Designing a minibinder against a minor tail protein

The target is a minor tail protein, possibly a single domain of it, and the binder is a 91-residue miniprotein. Structures and outcomes alike are computed, not measured, with binding predicted from how a model rates the interface.

Target sequence: MANALYDKGREKFLTGDIDWLNDNIKAYLIDVADYTVDLANDEFLDDIPSGAIVATSINLTSKTATSGVADAENVVFTLVEGDQSEAVVLAKDTGTAGTSPLIAYIDNATGLPVTPNGGDITVVWDNGGNKIFKL

Starting binder: DELRERIRELLRSKKFKSAREMLREIDELAEEYIEENYEITSFGIYISQTPPLDDDGRPKGYFQFGVFVDGEDETIRIDLEDFIEEIYKNQ

The site centers on the target strand from I121 to V124 and the loops around it. The binder's first strand pairs with it, Y46 and S48 forming backbone hydrogen bonds to target V124 and T122. Binder I45 and I47 bond through their backbones to target T110, while Q49, T50 and P52 meet the target loop around N117. All mutations are in the binder. Each mutant is built on and compared with the working design, the best so far, which is initially the starting binder.

1. Binder I45, in the loop before the first strand, rests against target I106, A109, W125 and D126. What does the smaller side chain of I45V do? Prediction: The mutant scores level with the working design and is set aside. Valine keeps A109, W125 and the backbone bond to T110 but loses I106 and D126, and binder G44 loses its hydrogen bond to D126. Those contacts appear dispensable.

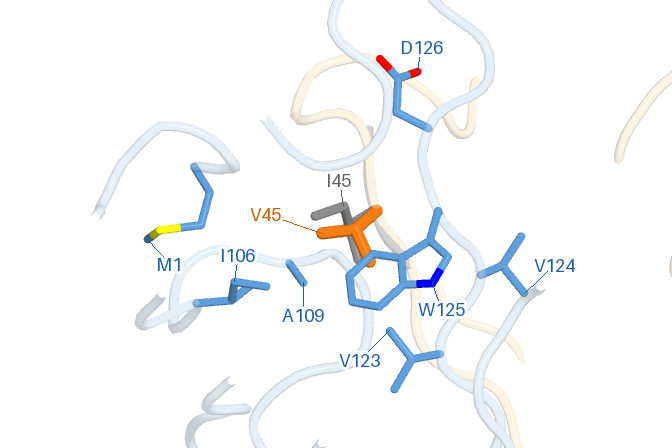
I45V near target I106, A109, W125 and D126, with the old side chain in gray, the new one in orange and target residues in blue. In every panel, a dashed line is a polar contact in that particular model; some don't hold up in repeat predictions, and the text doesn't count them.

2. Binder Q49, on the first strand, hydrogen bonds to the backbone of target T115 and N117 and lies against N117 and I121. How does Q49P fare? Prediction: The modelled interface deteriorates sharply, and the mutant is dropped. No reliable pose emerges. Proline lacks glutamine's side-chain amide and also tends to distort strands, so either could be responsible.

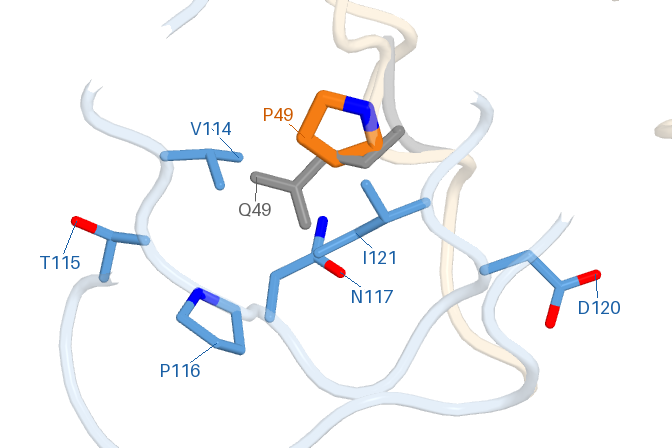
Q49P beside target T115, N117 and I121.

3. Binder S42 is a loop residue that only grazes target D126, N127 and G128. What follows from S42N? Prediction: The score is essentially unchanged, and serine stays. Asparagine finds no lasting partner, and the bond from binder G44 to D126 disappears again. This position seems peripheral.

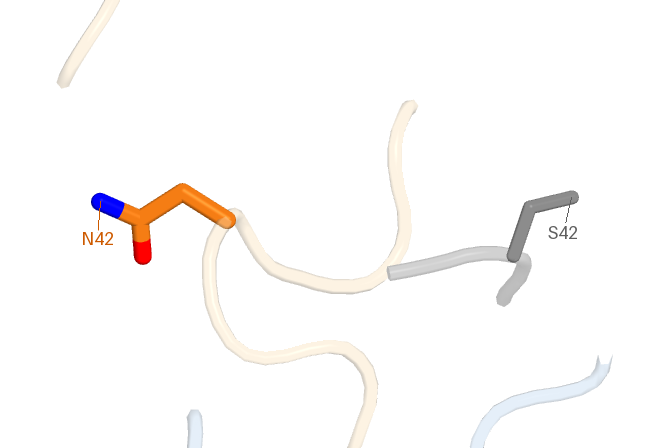
S42N, with the old binder laid onto the new pose and no target residue close enough to draw.

4. Binder F68, on the second strand, brushes target T110. What happens when F68Y adds a hydroxyl to its ring? Prediction: The modelled interface holds steady, and the mutation is not kept. Tyrosine meets T110 just as lightly, and the G44 bond to D126 is again absent. The hydroxyl apparently has nothing useful to reach.

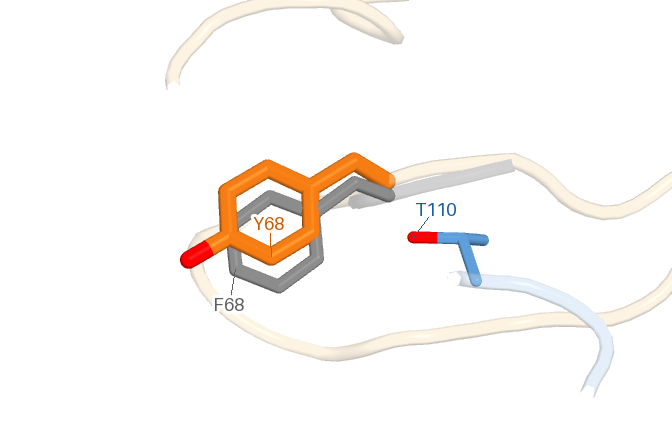
F68Y next to target T110.

5. Binder G66, also on the second strand, makes slight contact with target T110 and G111. What is the effect of the methyl group added by G66A? Prediction: The mutant scores about the same, so glycine remains. Alanine settles against T110. On the binder's second helix, R20 gains contact with target L79 and a salt bridge to D120, and R24 reaches V76. Meanwhile binder G44, I45 and P52 lose their links to target D126, I106 and G119, respectively. The gains and losses may simply cancel.

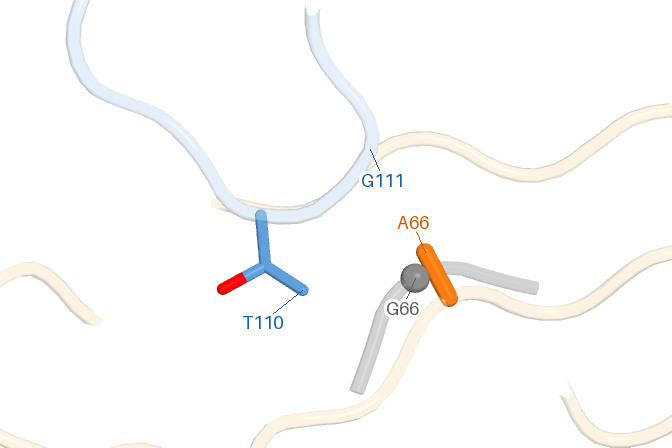
G66A facing target T110 and G111.

6. Binder I45 lies against target I106, A109, W125 and D126, and its neighbor Y46 covers T110 and V124. How does the more polar pair I45N+Y46E compare? Prediction: The modelled interface improves, and this becomes the working design. N45 keeps A109 and adds a hydrogen bond to the backbone of D126. E46 gives up the ring's packing, and binder D73 loses its hydrogen bond to T110, but both mutated positions retain their backbone pairing. The new bond to D126 may outweigh the lost packing, though neither mutation can be credited alone.

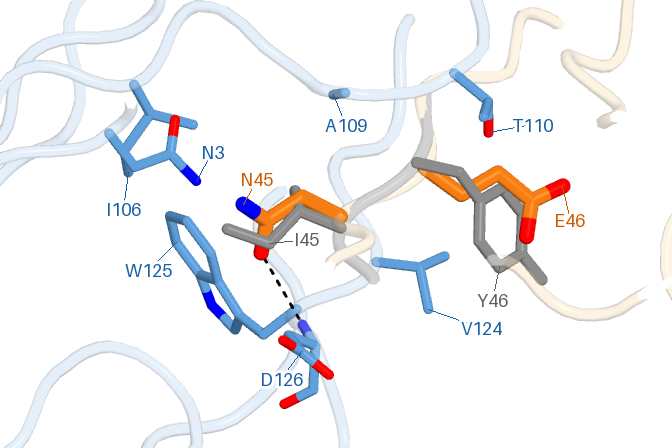
I45N+Y46E among target A109, T110, V124, W125 and D126.

7. Binder R20, on the second helix, just reaches target D120. Q49 bonds to the backbone of T115 and N117 and now touches P116 as well as N117 and I121. What comes of R20L+Q49M? Prediction: The mutant scores far below the working design and is discarded. The model cannot place it with confidence. Methionine is close to glutamine in size but cannot donate hydrogen bonds, a plausible cause, although removing a positive charge near D120 could also contribute.

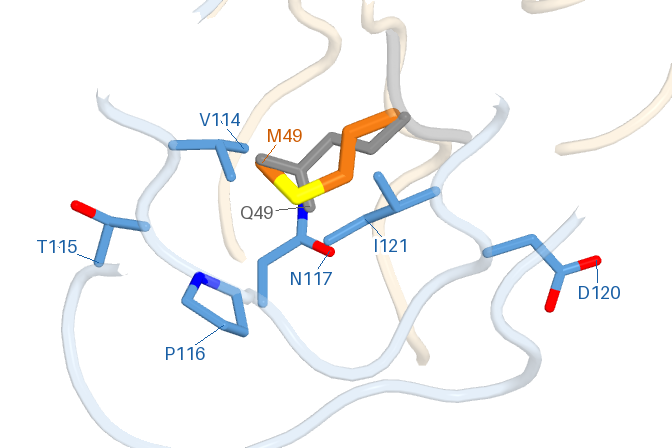
Q49M beside target T115, P116, N117 and I121.

8. Binder F43, in a loop, skims target D126, and G66 sits lightly against T110 and G111. How does the interface respond to F43Y+G66L? Prediction: It deteriorates severely in the model, and neither mutation is kept. There is no dependable pose to inspect. Since alanine fits at 66 and already presses on T110, leucine may be too bulky there, but a role for F43Y cannot be excluded.

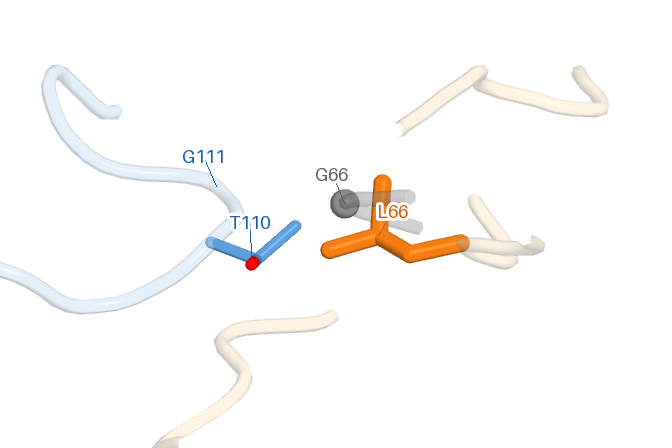
G66L facing target T110 and G111.

9. Binder K17 is a loop residue with no consistent target contact. What does removing its charge with K17S do? Prediction: The mutant ties with the working design, which stays as it is. Serine also stays clear of the target, and binder F68 loses its packing on T110 at no evident cost. The charge seems to matter little to predicted binding.

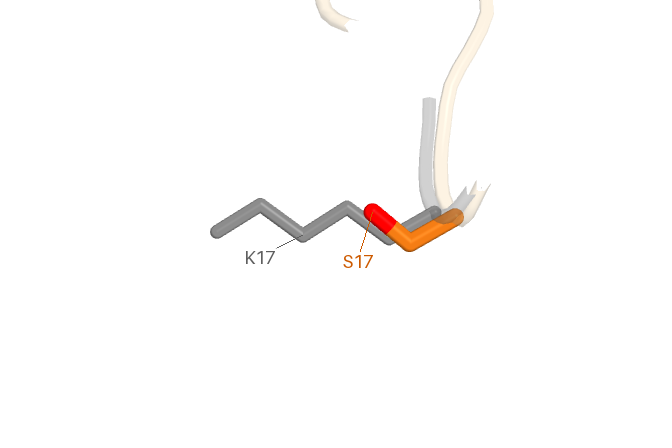
K17S, with the old binder laid onto the new pose and no target residue near enough to show.

10. Binder Q49 still bonds to the backbone of target T115 and N117, alongside P116 and I121. What is the result of Q49H? Prediction: The score falls far below that of the working design, and glutamine stays. The complex has no trustworthy pose. Histidine can donate hydrogen bonds, but its rigid ring presents them differently. Together with the proline and methionine mutants, this suggests that the loop needs glutamine's particular reach and amide geometry.

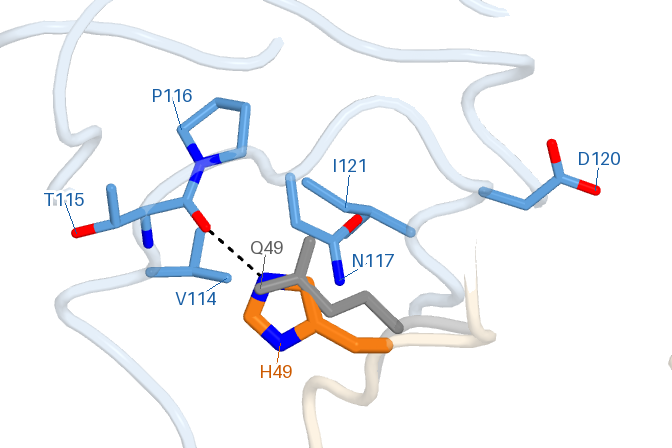
Q49H beside target T115, P116, N117 and I121.

11. Binder E46 holds target V124 only through its backbone, while P52, in the loop after the first strand, lies against N117, G118 and G119. How does E46H+P52D perform? Prediction: The modelled interface deteriorates greatly, and the pair is rejected. No convincing pose is found. Aspartate at 52 would remove a rigid ring and bring negative charge toward target D120, while histidine at 46 may suit its surroundings poorly. The two effects cannot be separated.

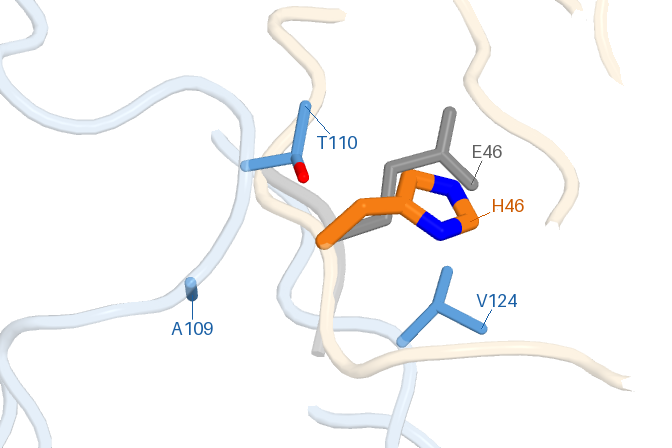
E46H near target A109, T110 and V124.

12. In the working design, which carries I45N+Y46E, binder F68 packs against target T110. What does F68Y do in this setting? Prediction: The two score about equally, and phenylalanine is retained. Tyrosine makes the same contact, which suggests that the ring does the packing and the hydroxyl adds little.

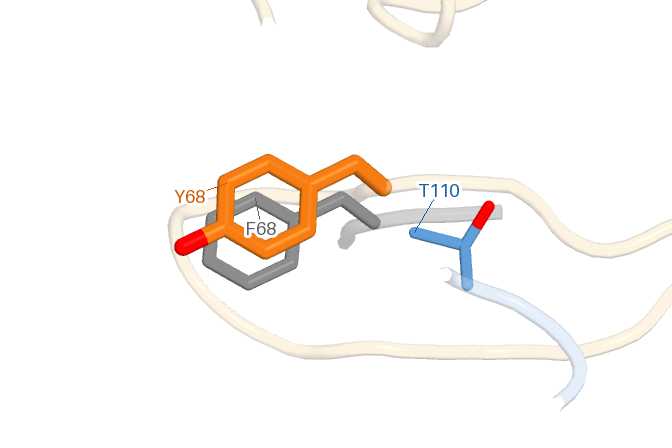
F68Y beside target T110.

13. Binder T41, in the loop leading to the first strand, has no regular contact with the target. How does T41N compare? Prediction: It scores above the working design and takes its place. N41 now rests against target T110. That contact may help, as may asparagine's ease in adopting turn conformations, but no new hydrogen bond to the target accounts for the gain.

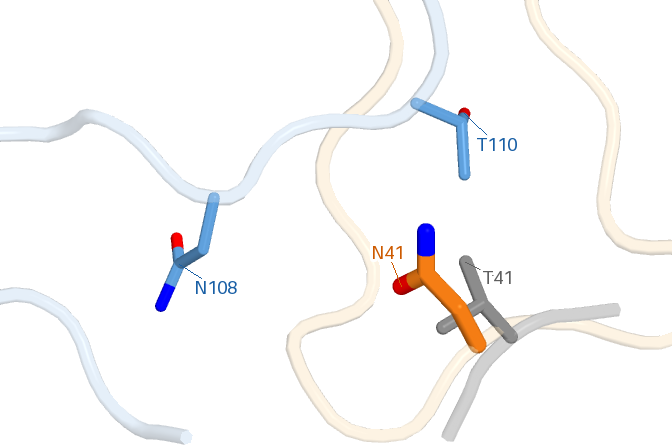
T41N near target N108 and T110.

14. Binder P51, just past the first strand, only brushes target N117 and G119. What happens with P51A? Prediction: The modelled interface deteriorates steeply, so proline stays. Alanine touches the same residues just as faintly. Binder T50 and D73 gain hydrogen bonds to the D120 backbone and T110, respectively, while N41 leaves T110, N45 loses its backbone bond there, and Q49 leaves P116. These shifts do not clearly explain so large a drop. Proline may serve to hold the loop in shape.

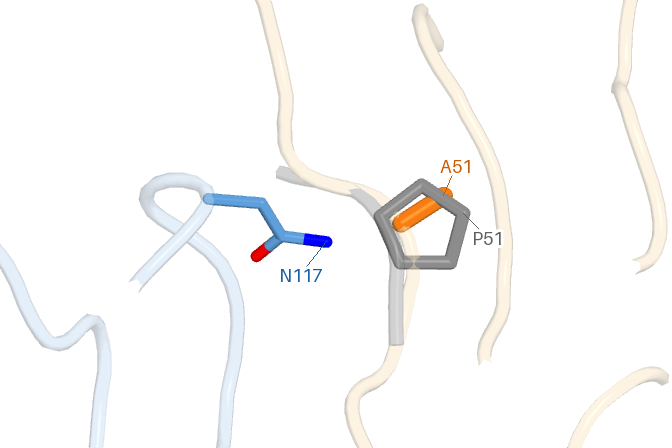
P51A next to target N117.

15. Binder E46 pairs with the backbone of target V124, its side chain making no steady contact. What is the effect of E46F? Prediction: The mutant scores far above the working design and replaces it. The ring covers T110 and V124, and the backbone pairing survives. Binder R20 gains L79 and a salt bridge to D120, and R24 gains V76, while N41's contact with T110, N45's backbone bond to T110 and P52's contact with G119 are lost. Similar helix contacts brought no net gain with G66A, so covering nonpolar surface with a ring instead of a charge is the likelier cause. The original tyrosine covered the same residues, which hints that the earlier double mutant improved in spite of Y46E.

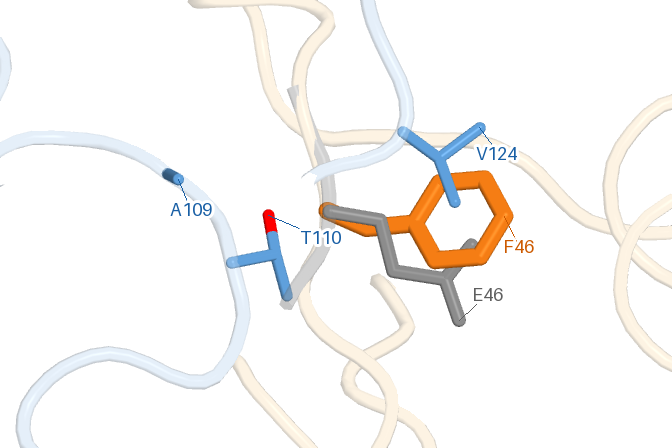
E46F near target A109, T110 and V124.

16. Binder L80, on the third helix, makes no sustained contact with the target. What does shortening it with L80V do? Prediction: The modelled interface is about as good as before, and leucine is kept. Valine does not engage the target either, so the position probably has little bearing on the interface.

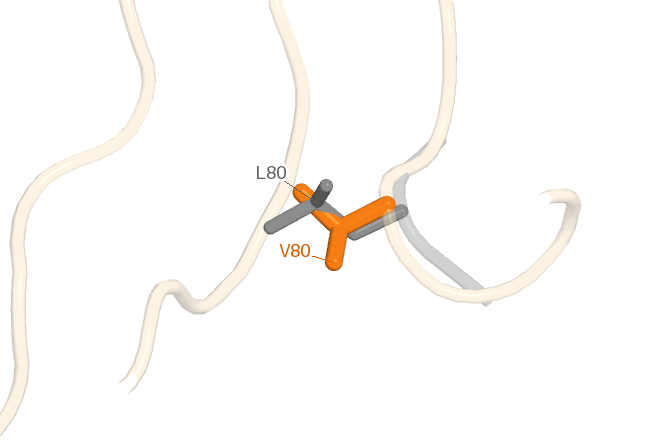
L80V, with no target residue close enough to draw.

17. Binder E31, on the second helix, lies against target V124. How does E31I fare? Prediction: The modelled interface improves, and the mutant becomes the working design. Isoleucine touches T122 as well as V124, while binder E35 comes off V124. A branched hydrocarbon probably suits the methyl groups of these target residues better than a carboxylate does.

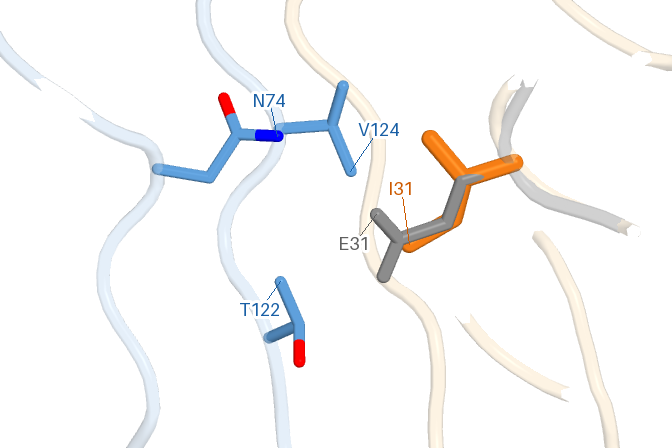
E31I beside target N74, T122 and V124.

The best design overall carries E31I+T41N+I45N+Y46F, with position 46 changed by way of glutamate. It scores far above the starting binder, and its interface is predicted with confidence.

Final binder: DELRERIRELLRSKKFKSAREMLREIDELAIEYIEENYEINSFGNFISQTPPLDDDGRPKGYFQFGVFVDGEDETIRIDLEDFIEEIYKNQ

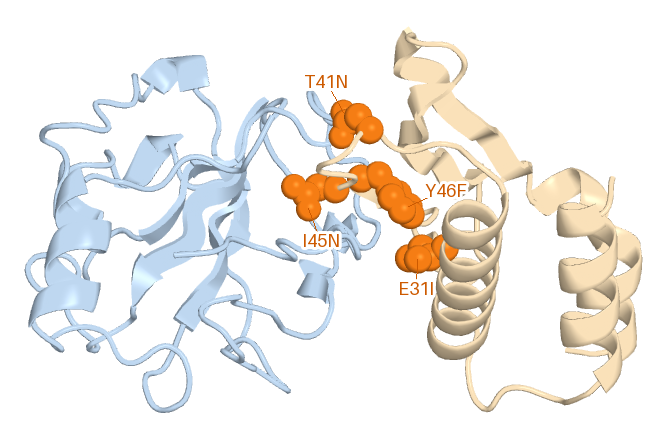
The final complex, with the target in pale blue, the binder in pale orange and side chains that differ from the start as orange spheres.

The predictions favor a binder that pairs a strand with the target's own. Binder positions 45 to 50 supply backbone bonds to target T110, V124, T122, N117 and D120, and I47, never varied here, packs against A109, G111, L112, V114 and V123. Over target T110, T122 and V124, the preference is for nonpolar side chains, with phenylalanine at 46 and isoleucine at 31 each scoring above glutamate.

Polar side chains are favored where they meet target backbone: glutamine at 49 for T115 and N117 and, less certainly, asparagine at 45 for D126 and the N3 side chain. Asparagine is also preferred to threonine at 41, although its contact does not persist. In the final model, binder R20 and R24 form salt bridges with target D120 and E35 hydrogen bonds to N127, but none was tested alone.

The predictions argue most clearly against replacing Q49 or P51. They also caution against leucine at 20 or 66, tyrosine at 43, histidine at 46 and aspartate at 52, though each of these scored poorly only as part of a pair.